The target was 50S ribosomal protein L29 from Bacillaceae: MIYYLFNEKERVQLEDLLCHELIEVRALLDKAEIVGRSDMSKFRALKEKRELLLCLFYKISNNKEERLDL

The starting design was an antibody Fv: VH: EVQLVQSGAEVKKPGASVKVSCKASGYILTSNSIHWVRQAPGQGLEWIGGILFIVEFIKYRRKFQGRVTMTADTSTSTVYMELSSLRSEDTAVYYCTREYSTPDVRIFDYWGQGTLVTVSS VL: DVQVTQSPSSLSASVGDRVTITCRSSQSLDGLLGGSALSWYLHKPGKAPQLLIYGASNRASGVPDRFSGSGSGTDFTLTISSLQPEDFATYYCLQDTFLAKTFGQGTKVEIK

The site combined a helical face, from E8 to A27, with a second stretch from R50 to L70 near the target's C-terminus. Binder residues are marked HC (heavy chain) or LC (light chain) and numbered sequentially along each chain; unmarked residues are the target's. At the start, CDR-H2 lay against L22, I23, F57 and Y58 and paired its backbone with E66 and L68, while CDR-H3 and the LC loops covered Q13 to E24. All structures and outcomes here came from computational prediction of the interface, not from measurement.

Trial 1 made HC V55F + HC K59H in the starting design, the initial template. The valine had rested on target F57, its backbone hydrogen-bonded to Y58, and the lysine had only grazed N63. The variant scored about level with the template and was set aside. The phenylalanine added C19, L22 and I23, but HC I54 lost R26, so gains and losses may have cancelled.

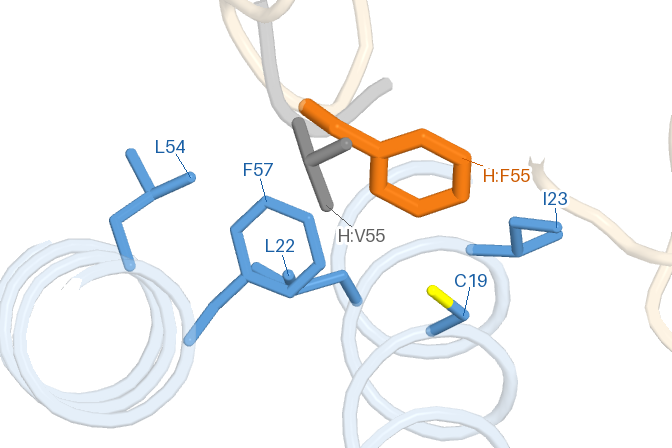
HC V55F beside target C19, L22, I23 and F57, with the old side chain gray, the new one orange and target residues blue. Here and below, any dashes link polar atoms that lie close in one sampled model; the discussion ignores those that don't recur across predictions.

Trial 2 combined HC T30E + HC P103L. The threonine's backbone had hydrogen-bonded to R26; the proline had sat against H20, I23 and E24, with a backbone hydrogen bond to H20. Predicted affinity was essentially unchanged, and the template stayed. The glutamate found no steady partner and the leucine kept only packing with H20 and E24, suggesting that both hydrogen bonds were dispensable.

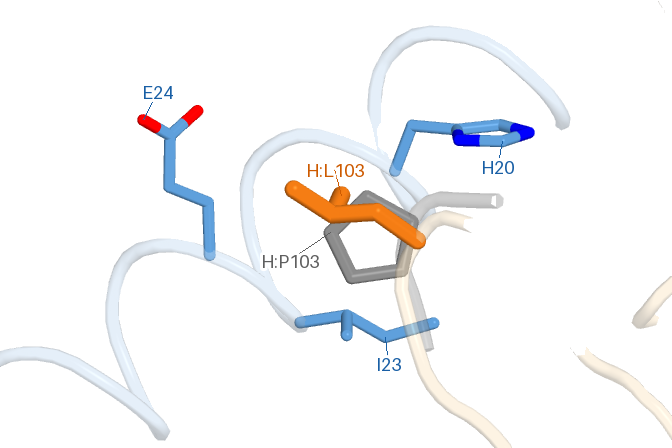
HC P103L with target H20, I23 and E24.

Trial 3 tested HC F57Y + LC F98P. The HC ring had lain among target F57, Y58, S61, N63, E66 and R67, and the LC ring across D16, C19, H20 and I23. The pair performed much like the template in silico and was not kept. The tyrosine lost only N63, while the proline held just D16 and C19, so a large ring at LC 98 appeared unnecessary.

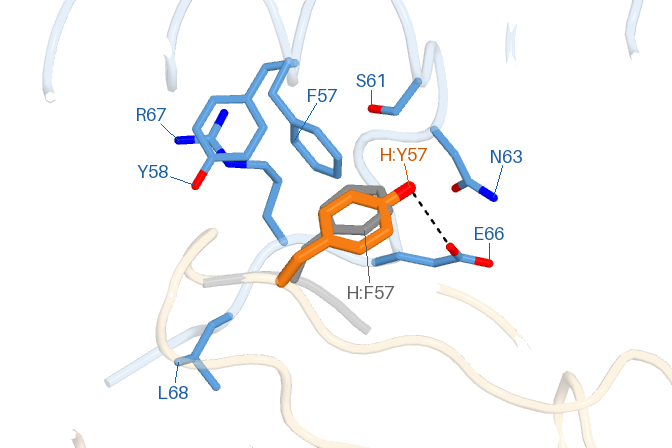
HC F57Y among target F57, Y58, S61, N63, E66 and R67.

Trial 4 introduced HC S31H + HC F53S + HC I54T + HC P103T. The serine had brushed R26, the phenylalanine had covered L68, the isoleucine L22, I23 and R26, and the proline H20, I23 and E24. Predicted affinity fell sharply, and the variant was dropped. It could not be placed reliably on the target. Replacing several nonpolar side chains with small polar ones probably removed too much hydrophobic packing.

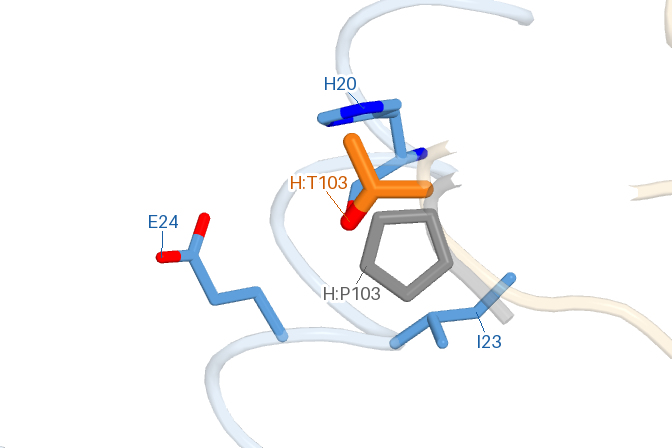
HC P103T, laid onto the template's pose, near target H20, I23 and E24.

Trial 5 brought HC S31Y + HC I51K + HC V55W + HC I58M. The serine had bordered R26 and the valine had met target F57 and Y58. Both isoleucines had touched L68, with HC I58 also pairing its backbone with E66. The variant scored far below the template and was discarded. No dependable pose emerged; a charge beside L68 or crowding by tryptophan were plausible causes.

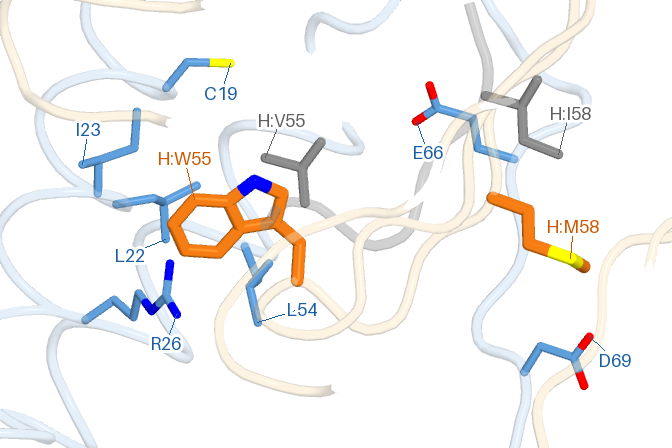
HC V55W + HC I58M with target C19, L22, I23, L54 and E66.

Trial 6 was the single mutation LC L99T, at a CDR-L3 leucine that had leaned on target E15 and F57. It outperformed the template in silico and replaced it. The threonine still touched target F57 and now hydrogen-bonded to E15. A small side chain with both a methyl and a hydroxyl probably suited this border between aromatic and acidic surfaces.

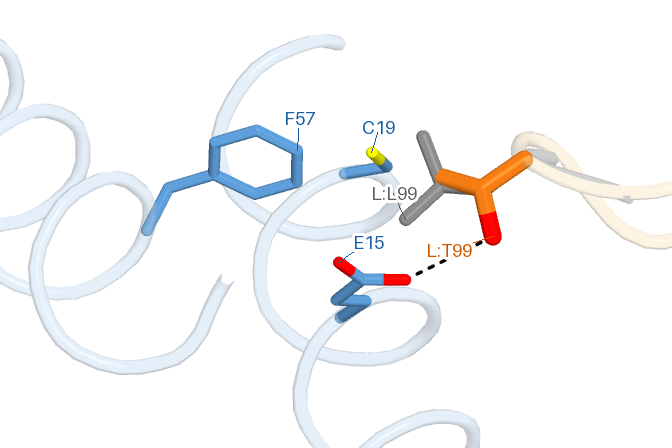
LC L99T beside target E15, C19 and F57.

Trial 7 applied HC V55I + HC E56A + HC F57Y + HC I107A. The valine and phenylalanine had both engaged target F57 and Y58. The glutamate had formed a salt bridge with R50 and paired its backbone with L68; the isoleucine had no steady contact. This was a much poorer predicted binder and went no further. Without a trustworthy pose the cause stayed unclear, although the tyrosine had been tolerated in trial 3.

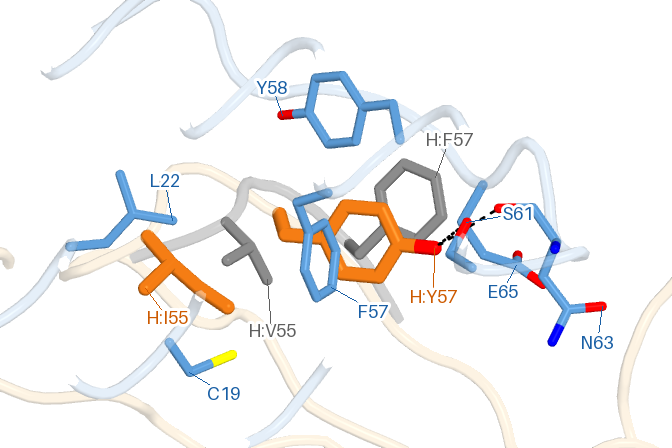
HC F57Y + HC V55I with target C19, L22, F57, Y58 and S61.

Trial 8 made HC I54R + HC I58L + HC S101M + LC L32Y. HC I54 had contacted L22, I23 and R26, and HC I58 had contacted E66 and L68. The serine had skimmed I23, and the leucine had met Q13 and L17. The variant underperformed badly in silico and was rejected. Its placement was uncertain, but arginine on a hydrophobic patch beside the positive R26 was a reasonable suspect.

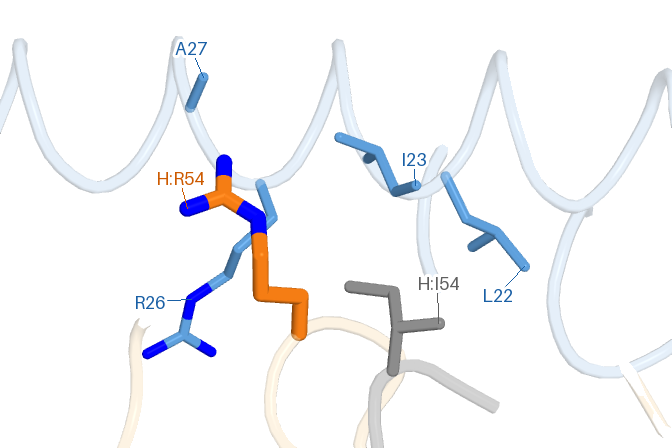
HC I54R near target L22, I23, R26 and A27.

Trial 9 tried HC T30N + HC I54V + HC R106H + LC L32Q. The threonine had just reached L70, and the arginine had no regular partner. The isoleucine had covered L22, I23 and R26, and the leucine Q13 and L17. Predicted affinity held about steady, leaving the template in place. Valine preserved the isoleucine's contacts, probably because it is also branched and nonpolar, while glutamine retained only L17.

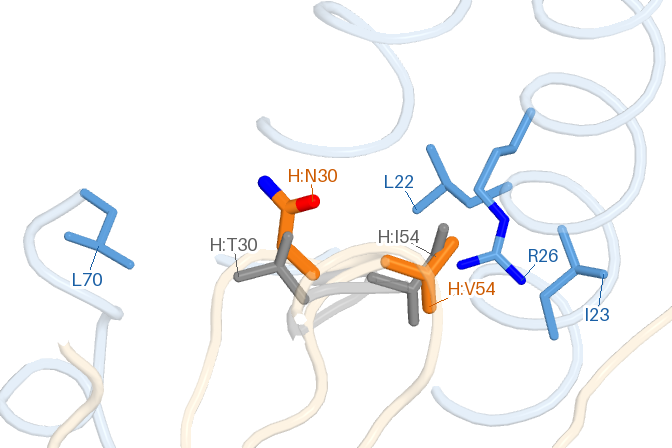
HC I54V + HC T30N with target L22, I23, R26 and L70.

Trial 10 combined HC S31G + HC V55W + HC I58T + LC L32D. The serine had grazed R26; the valine had met target F57 and Y58, the isoleucine E66 and L68, and the leucine Q13 and L17. The variant scored far below the template and was abandoned, with no reliable binding geometry. As in trial 5, tryptophan at HC 55 accompanied the loss of HC I58, so either might have contributed.

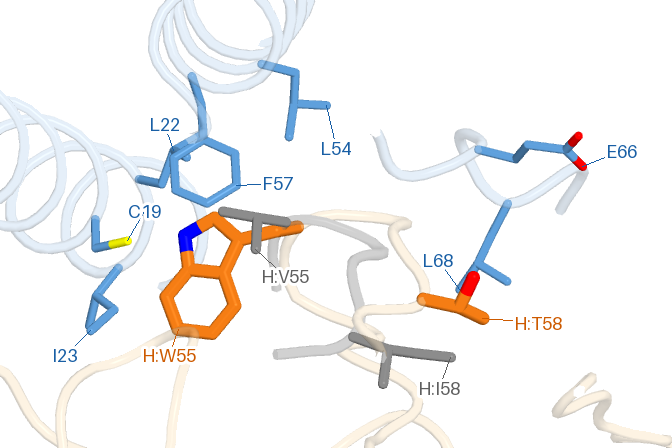
HC V55W + HC I58T among target C19, L22, L54, F57, E66 and L68.

Trial 11 paired HC E56I + LC L33P. The glutamate had held the R50 salt bridge and the backbone bond with L68, and the leucine had rested on L17 and H20. Predicted affinity rose, and both mutations entered the template. The isoleucine gave up the salt bridge but kept the backbone pairing, packed against L68 and L70, and made a backbone hydrogen bond to Y58. The proline retained H20. Elsewhere, HC V55 gained C19 and L54, and HC R62 formed a salt bridge with E8. Covering the target's terminal leucines may have outweighed the lost charge pair, though neither mutation was tested alone.

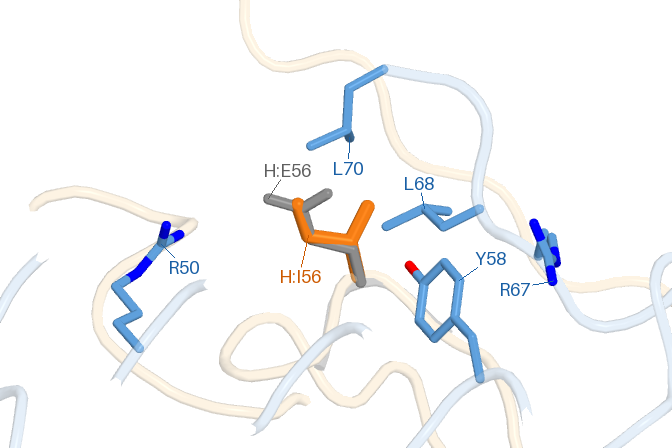
HC E56I with target R50, Y58, L68 and L70.

Trial 12 tested HC I54L + HC I58L + HC P103E + LC T99I. HC I54 had lain on L22, I23 and R26, and HC I58 on E66 and L68. The proline had contacted H20, I23 and E24, while the threonine by now touched E15 and hydrogen-bonded to D16. The result was a poorer predicted binder and was not adopted. Both leucines preserved the earlier contacts, but the glutamate lost I23 and LC I99 lost the bonds to D16. A salt bridge that the template had between HC K59 and E15 also vanished. Weaker pairing with this acidic patch was a possible explanation.

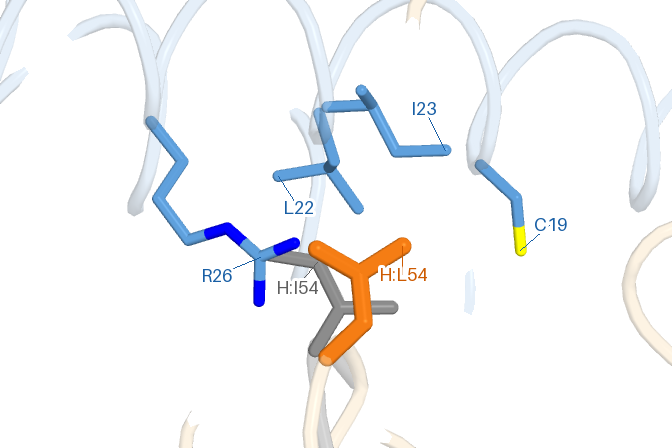
HC I54L against target C19, L22, I23 and R26.

Trial 13 introduced HC S33D + HC F53Y + HC F108L + LC F98P. HC S33 and HC F108 had no steady target contacts. HC F53 had touched L68, and LC F98 had covered C19, H20 and I23, its backbone bonded to D16. The variant scored above the template and succeeded it. The tyrosine extended to L70, the proline sat on D16 and C19, and the other two still lacked partners. HC S101 gained hydrogen bonds to R26, and LC G31 a backbone bond to Q13, while HC P103 lost its bond to H20. The loops may have settled more favorably, but no single mutation could be credited.

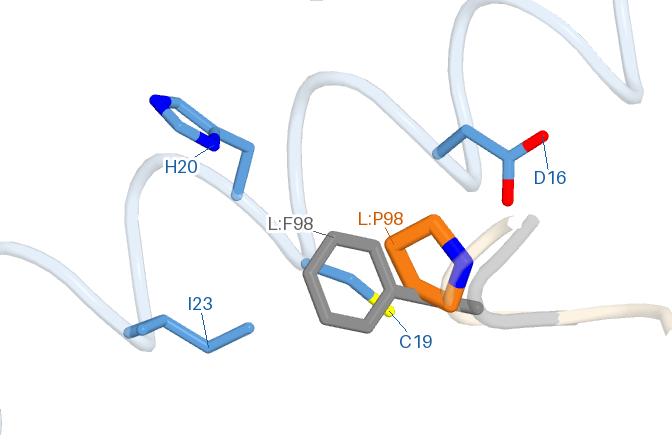
LC F98P beside target D16, C19, H20 and I23.

Trial 14 made HC K59H alone, at a lysine that lay near R11 and formed the salt bridge with E15. Predicted affinity fell steeply, so the lysine stayed. The histidine turned to N63 and E65, and HC V55 lost C19 and L54. Losing the salt bridge was the likely cause, which would also explain why the mutation was tolerated in trial 1, before that bridge existed.

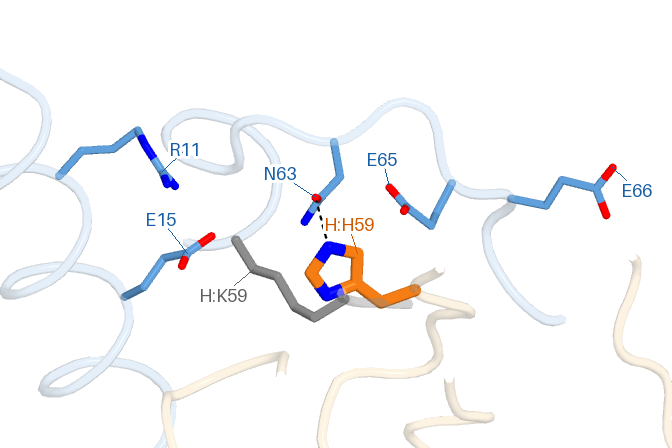
HC K59H with target R11, E15, N63 and E65.

Trial 15 was HC P103Y, at a proline then nestled against I23, E24 and A27. It underperformed the template by a wide margin in silico and was not retained. The tyrosine touched only E24, and the hydrogen bonds from HC S101 to R26 and LC G31 to Q13 disappeared. Since leucine had been tolerated in trial 2, the larger ring probably displaced a loop that had become more closely fitted.

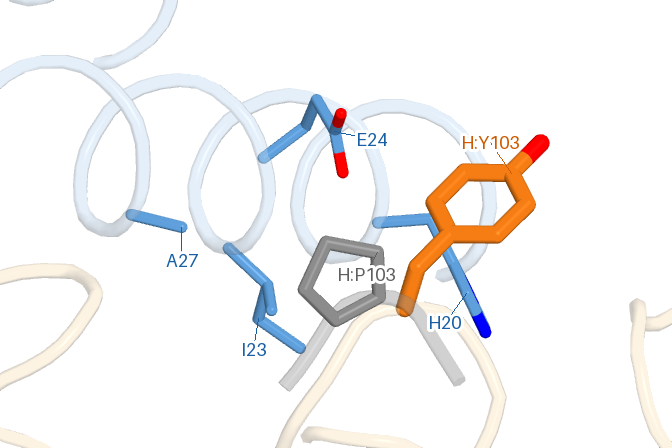
HC P103Y near target H20, I23, E24 and A27.

The best design was the template from trial 13, carrying HC S33D + HC F53Y + HC E56I + HC F108L + LC L33P + LC F98P + LC L99T. It was a far better predicted binder than the start, with a moderately confident modelled interface.

Its sequence was: VH: EVQLVQSGAEVKKPGASVKVSCKASGYILTSNDIHWVRQAPGQGLEWIGGILYIVIFIKYRRKFQGRVTMTADTSTSTVYMELSSLRSEDTAVYYCTREYSTPDVRILDYWGQGTLVTVSS VL: DVQVTQSPSSLSASVGDRVTITCRSSQSLDGLPGGSALSWYLHKPGKAPQLLIYGASNRASGVPDRFSGSGSGTDFTLTISSLQPEDFATYYCLQDTPTAKTFGQGTKVEIK

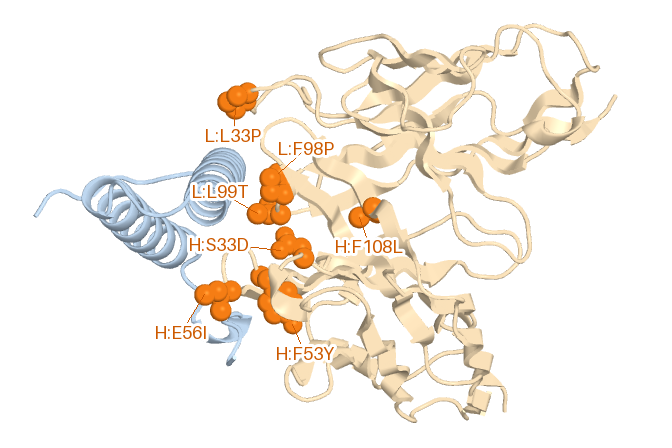
The final complex, with the target pale blue, the binder pale orange and side chains that differ from the start as orange spheres.

The predictions favored a largely hydrophobic CDR-H2 as the core of the interface. That meant isoleucine or valine at HC 54 against L22 and I23, valine at HC 55 against C19 and L54, and an aromatic ring at HC 57 against target F57 and Y58. HC I51, HC Y53, HC I56 and HC I58 surrounded L68, with backbone pairing to E66 and L68.

Around that core they favored polar partners for the target's charges: lysine at HC 59 for E15, threonine at LC 99 for E15 and D16, and, on contact evidence alone, HC R62 for E8 and HC S101 for R26. Compact prolines fitted the helical face at HC 103, LC 33 and LC 98.

The clearest things to avoid were breaking the E15 salt bridge and placing a bulky aromatic at HC 103. Polar or charged replacements at HC 51, HC 54 or HC 58, serine at HC 53 and tryptophan at HC 55 were also disfavored, though only in combination with other mutations.